User: The target is pyrrolidone-carboxylate peptidase: MKTVLITAFEPFEGEAINPSWEAVKDLHQREVGGVRVVACRLSCVFDLSLDQLYRAIAEWQPEVVIAVGQAGGRADISVERVAININDARIADNRGNQPIDTPVVEKGPAAYFSTLPVKALVQALHVAGIPASVSQTAGTFVCNHVMYGLLHQLHQQGDVVRGGFVHIPYSPEQAARHPGEPSMPTPLVTAALEVMIKQLLVQQVDVAITGGALH
The starting minibinder is: MDDDDYYSSRNLPTLKRLGKKMIRFGKKTGRLEEYKEVFKYKLRQYRRENGDDDDDDDDEVDELI

Predicted complex (target, then binder):
């Protein structure tokens, strides 16, 4: 059985939970669309998060990797298109690291692009009634760091494994402590991830039918 | 709240602020053309996905250089 690895983050900034982990943990060891899902929680820490990610990839040998992180202030599921080779942290991570203008990968290219079909994923979410968009700005903190390092590793391994990053809103419980901030219920985020996994399994069929049948 | 790019991933001012970081970093590392092209790419994708046909953003990239 093929494996999809989904990663999320530990709590950050004194929060009791991280909605990414709350949404992802319920998928661990589940079968979705004929594949096994493995969930892994990463430290919200520069470099350590990537070490943990690389160990999980080596252990589980997934065919797809989806990293999930929280982005407070957003109202929808944000599918990230591009990560940049810059750490520029305005605040410290969970271990006090605050890199300023350093590369994620020394001598790496300026950017890596998601190898997920970002537009098709957003379309599938919209068909399911779930707010979603493609994002051009994953930031320069741990989330961008993880996305860039993920895609770099997958590229070094021959681009056989597809990967990308998804940002999610606050949970309603978190947003209750941040008046006026948008949120998304955790069960809806979990459902969104299931929709995306199922879409990834169908994508090649749609492209082949379109290219062969209509041209 | 953790990263200022984060509040408005779909917001043009936030994308432009990120672009300034990229241009500054590109100059610092001797890789300016590479980061400039990535930023221009991000602007083009943003416009396609938001229906914005304004070309002033290309002028802003050139002014940062």
């Amino acid at each position: 059985m093929k494996t999809v690895l989904i990663t999320a983050f530990e709590p950050f900034e004194g929060e009791a939970i991280n909605p990414s982990w709350e949404a992802v943990k319920d998928l661990h060891q589940r079968e979705v669309g004929g594949v096994r899902v493995v969930a892994c929680r990463l430290s919200c820490v520069f470099d350590l998060s990537l070490d943990q990610l690389y160990r999980a990839i080596a252990e589980w040998q997934p065919e797809v990797v989806i990293a999930v992180g929280q982005a407070g202030g957003r109202a929808d599921i944000s599918v990230e298109r591009v990560a940049i080779n810059i750490n520029d942290a305005r605040i410290a991570d969970n271990r006090g690291n605050q890199p300023i203008d350093t590369p994620v990968v020394e001598k790496g290219p300026a950017a890596y692009f998601s190898t997920l079909p970002v537009k098709a994923l957003v379309q599938a979410l919209h068909v399911a009634g779930i707010p979603a968009s493609v994002s051009q700005t994953a930031g320069t903190f741990v989330c961008n760091h993880v996305m860039y390092g993920l895609l770099h590793q997958l590229h070094q391994q021959g681009d056989v494994v597809r990967g990308g990053f998804v940002h999610i809103p606050y949970s309603p419980e978190q947003a209750a402590r941040h008046p006026g901030e948008p949120s998304m219920p955790t069960p809806l985020v979990t459902a969104a991830l299931e929709v995306m996994i199922k879409q990834l399994l169908v994508q090649q069929v749609d492209v082949a039918i379109t290219g062969g049948a209509l041209h | 709240m953790d990263d200022d790019d984060y509040y408005s991933s779909r917001n043009l001012p936030t994308l432009k602020r990120l672009g300034k970081k990229m241009i500054r970093f590109g100059k610092k590392t001797g890789r300016l053309e590479e980061y400039k092209e990535v930023f221009k790419y991000k602007l083009r994708q943003y416009r396609r996905e938001n229906g914005d046909d304004d070309d002033d953003d290309d002028d802003e990239v050139d002014e940062l250089i």
Where does it sit?

Reply: Every structure and outcome here is a computed prediction, with nothing measured in a lab. The binder's first helix lays Leu15, Leu18, Met22 and Phe25 across target Thr137, Ile84 and Ile86. Its second helix runs from target Ala110 to Arg81 and Gln136, and its N-terminal loop reaches target Arg90 and Asp76.

User: Binder Asp4 touches target Arg90, Asp5 has no steady partner, and Lys28 and Tyr35 hydrogen-bond to the target backbone. Do D4L, D5H, K28H and Y35W weaken binding?

Reply: No, predicted binding looks unaffected, so the start remains the template, the design each candidate builds on. In a shifted pose, Leu4 nestles among target Phe9, Phe12 and Phe141, His5 meets target His167, and Trp35 covers target Ile86. His28 disengages, so gains and losses may cancel.

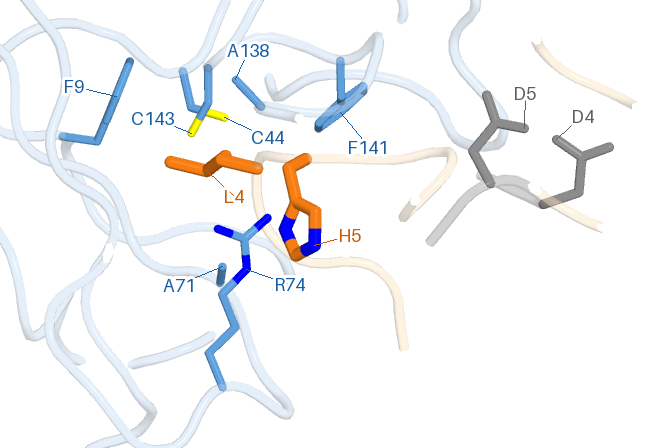
D4L and D5H near target Phe9, Ala71 and Phe141, with the old binder overlaid on the new pose, old side chains gray, new ones orange and target residues blue. In every panel, a dashed line is a polar contact in that particular model; only those that persist from model to model count as bonds in the text.

User: Binder Leu15 and Leu18 touch target Thr137, and Tyr41 lies against target Arg81 and Phe113. Summarise the binding consequence of L15Y, L18M and Y41L.

Reply: Greatly reduced predicted binding. Tyr15 loses contact, Met18 leaves target Ile84, and Leu41 keeps only target Phe113. Poorer packing along both helices is the likely cause.

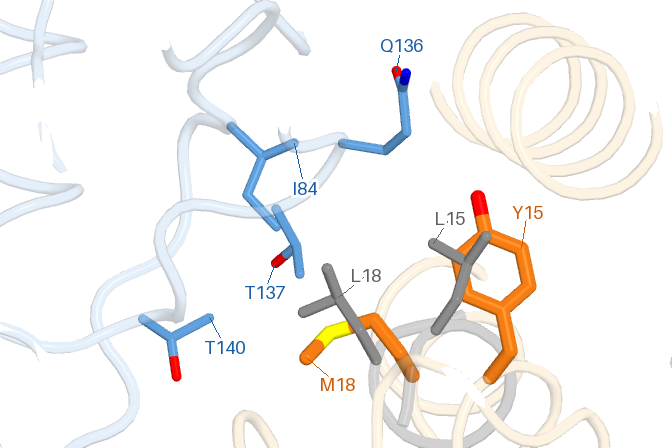
L15Y and L18M near target Ile84 and Thr137.

User: Binder Met1 is free, Arg10 pairs with target Asp76, Phe25 covers target Ile86 and Pro103, and Glu34 holds target Ala110. Do M1I, R10H, F25Q and E34Y reduce affinity?

Reply: Yes, predicted affinity falls sharply. No reliable pose emerges, so contacts cannot show which replacement is responsible.

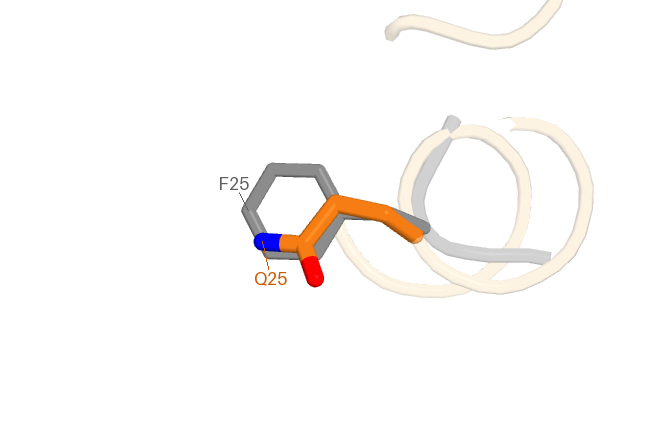
F25Q, with the old binder overlaid on the new pose.

User: Binder Asp2, Tyr6 and Tyr7 only graze the target, while Tyr35 rests on target Ile86 and Ala110. Do D2N, Y6E, Y7Q and Y35V weaken binding?

Reply: Yes, severely in the prediction, and the binder cannot be placed with confidence. Valine may be too small where tyrosine and tryptophan fit, though the loop replacements could also matter.

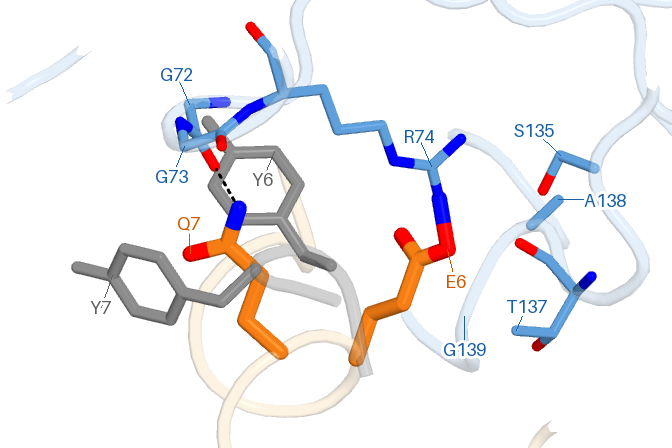
Y6E and Y7Q near target Gly72 and Arg74.

User: Binder Asp3 is free, Glu34 holds target Ala110, and Arg10 and Glu49 form salt bridges with target Asp76 and Arg81. What follows from D3R, R10N, E34L and E49L?

Reply: Much weaker predicted binding, with no dependable pose. Removing several polar anchors together may be too costly.

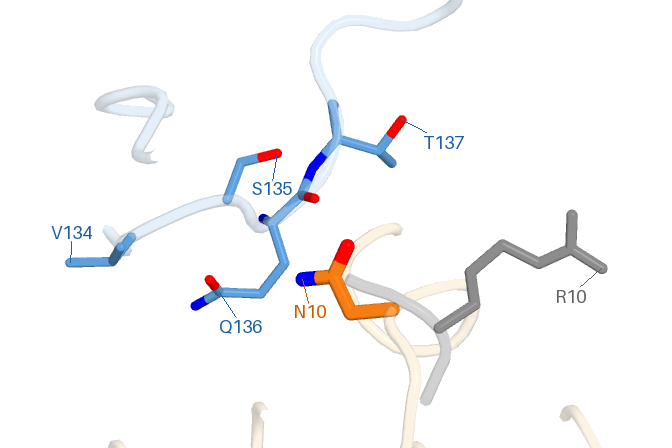
R10N near target Val134 and Ser135, with the old binder overlaid on the new pose.

User: In the binder's loop, Asp5 is unengaged and Tyr7 brushes target Gly72. Do D5L and Y7T lower affinity?

Reply: No, expected affinity stays about the same. Leu5 skims target Gly72 and Tyr170, and Thr7 makes a backbone hydrogen bond with target Arg74, apparently adding little.

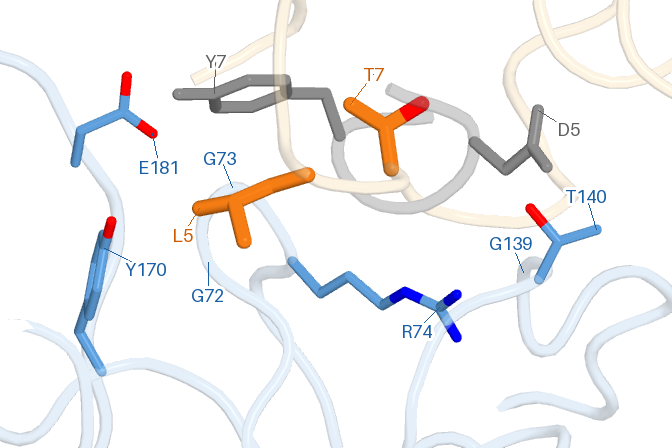
D5L and Y7T near target Gly72, Arg74 and Tyr170.

User: Binder Asp2 grazes target Arg90, and Phe25 sits against target Ile86 and the Asp101 to Pro103 loop. Do D2M and F25S weaken binding?

Reply: Yes, modelled binding is far weaker, and the pose is uncertain. Both candidates lacking a ring at position 25 fare badly, suggesting that it matters, though neither isolates it.

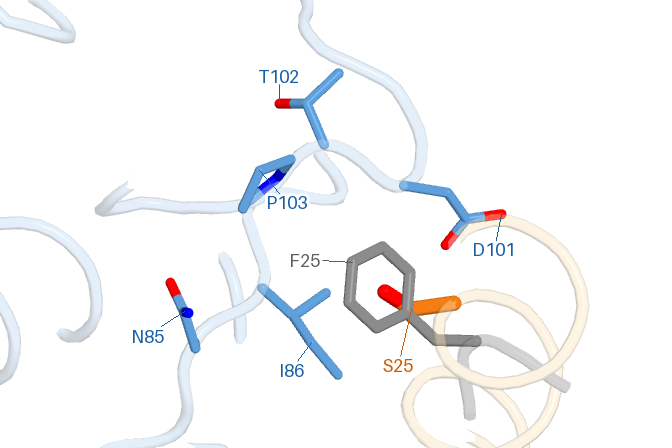
F25S near target Ile86, Asp101 and Pro103.

User: Binder Arg10 pairs with target Asp76, while Lys42, on the second helix, touches target Val82 and Gln136. Summarise the effect of R10N with K42M.

Reply: Greatly enhanced predicted binding, and this becomes the template. The pose shifts, with Asn10 hydrogen-bonding to target Ser133 and the Val134 backbone. Met42 keeps lysine's packing partners. A short amide may suit that strand, and an uncharged chain may suit the valine. Neither earns sole credit, and R10N also appears in an earlier, poor candidate.

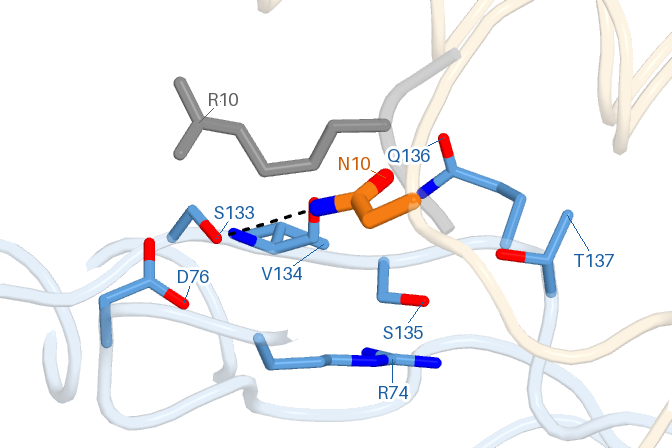
R10N near target Asp76, Ser133 and Val134.

User: Binder Ser8 has a backbone bond with target Arg74, Gln45 and Glu49 contact target Arg81, and Asp62 is free. Do S8F, Q45E, E49D and D62N reduce affinity?

Reply: No, computed affinity is essentially level, and the template stays. Phe8 reaches target Ala71 and His167, and both new acids pair with target Arg81. Contacts lost elsewhere may offset this.

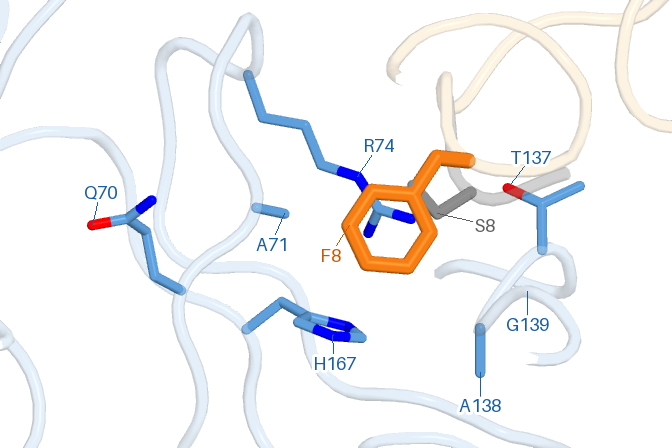
S8F near target Ala71 and His167.

User: Binder Lys16 has no partner, and Phe25 covers target Ile86 and the Asp101 loop. Do K16R and F25H weaken binding?

Reply: No, predicted binding looks unaffected, and the candidate is set aside. His25 preserves the packing and hydrogen-bonds to target Asp101, consistent with a flat ring being what counts.

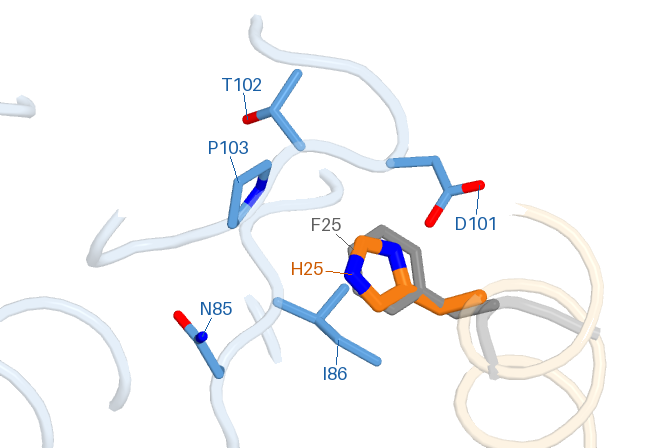
F25H near target Ile86 and Asp101.

User: Binder Asp4 brushes target Phe141, Ser8 and Arg31 bond to target Arg74 and Gly108, and Arg44 is free. What do D4W, S8D, R31Y and R44H do to binding?

Reply: It is predicted to be unaltered, so the template stands. Trp4 lies against target Phe12, Ile91 and Phe141, and Asp8 keeps the backbone bond. Binder Tyr31 and Asn10 lose hydrogen bonds, perhaps cancelling the gain.

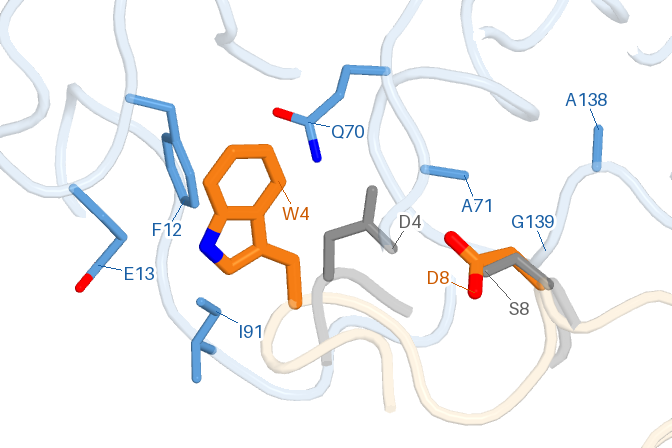
D4W and S8D near target Phe12, Ala71 and Ile91.

User: Binder Ser8, Phe25 and Glu49 meet target Arg74, Ile86 and Arg81, respectively. Do S8F, F25H and E49D reduce affinity?

Reply: No, expected affinity holds, as does the template. Phe8 adds a backbone bond with target Gly72, His25 bonds to target Asp101, and Asp49 retains the salt bridge. Binder Tyr7 releases target Gly139, so the loop seems to trade contacts.

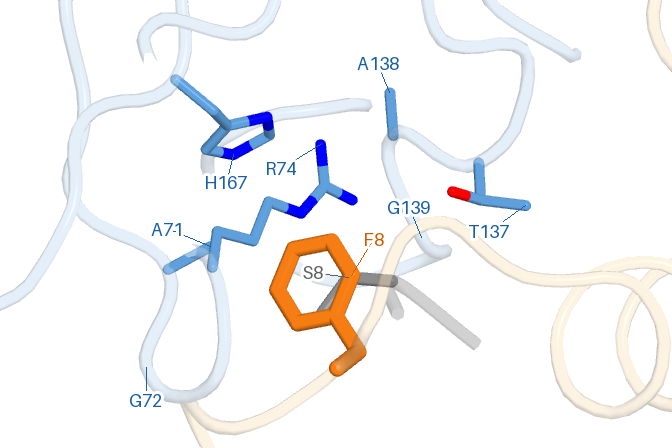
S8F near target Gly72, Arg74 and His167.

User: Binder Ser8 and Phe25 have those same partners, and Asp55 has none. Do S8L, F25H and D55S weaken binding?

Reply: No, modelled binding hardly moves, and nothing carries forward. Leu8 touches target Ala138 and Gly139, and His25 again bonds to target Asp101. Binder Tyr7 again lets go, possibly the same trade.

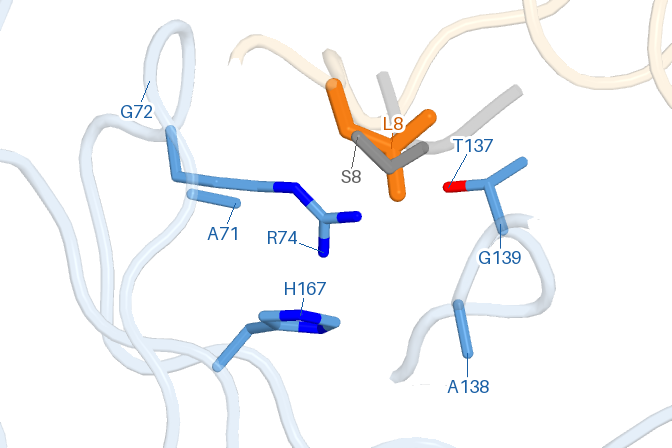
S8L near target Gly72, Ala138 and Gly139.

User: Binder Ser9 has a backbone bond with target Thr137, and Lys40 is free. Summarise the effect of S9K and K40R together with S8L and F25H.

Reply: Slightly enhanced predicted binding, making this the template. Leu8 and His25 behave much as before, Lys9 adds contact with target Gly73, and Arg40 stays free. Lys9 may help, but this candidate also differs from the previous one at positions 40 and 55.

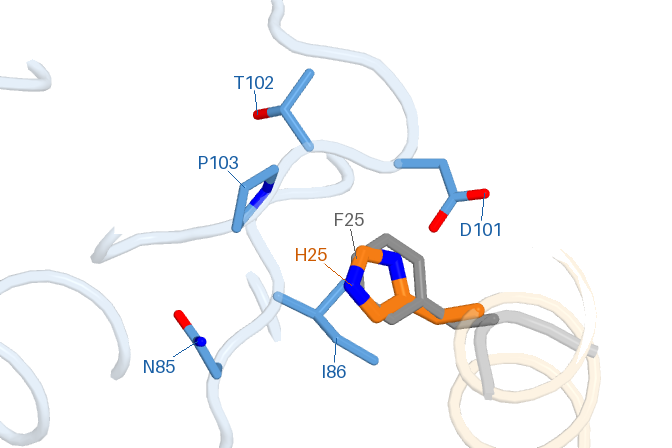
F25H near target Ile86, Asp101 and Pro103.

User: Binder Tyr46, on the second helix, has a backbone bond with target Gln136, while Asp52 and Asp57 lack steady partners. Do Y46F, D52E and D57V reduce affinity?

Reply: No, they raise predicted affinity slightly and are kept. Phe46 retains the bond and the other two stay unengaged, so the contacts do not explain the gain.

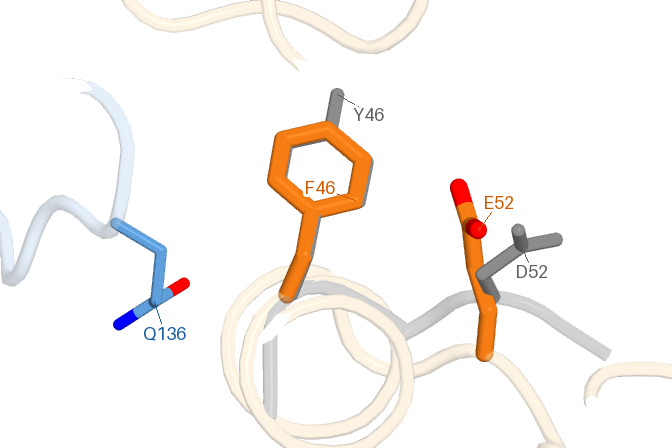
Y46F and D52E, shown with target Gln136.

User: Which design is best overall?

Reply: The one carrying S8L, S9K, R10N, F25H, K40R, K42M, Y46F, D52E and D57V. It has a confidently modelled interface and is predicted to bind far better than the start.

Its sequence is: MDDDDYYLKNNLPTLKRLGKKMIRHGKKTGRLEEYKEVFRYMLRQFRRENGEDDDDVDDEVDELI

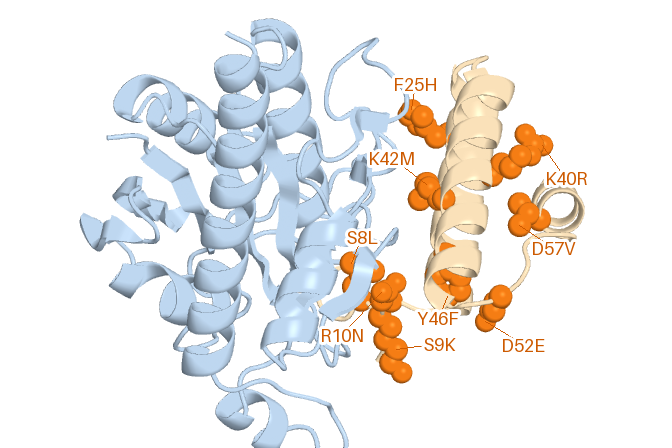
The whole final complex, with the target pale blue, the binder pale orange and the changed side chains as orange spheres.

User: What does this target want from a binder?

Reply: The predictions most favor binder Asn10 together with Met42: a small hydrogen-bonding side chain by target Ser133 and Val134, and a nonpolar one by target Val82. They also favor leucines at binder positions 15 and 18 over target Thr137 and Ile84, rings at 25 and 35 around target Ile86, and Tyr41 plus an acid at 49 by target Arg81. These preferences are inferred from grouped replacements.

Extra bulk at binder position 4 or 8 adds contacts without a clear predicted benefit. The predictions argue against removing the rings at 25 and 35, disturbing the leucine packing, or stripping several polar anchors at once.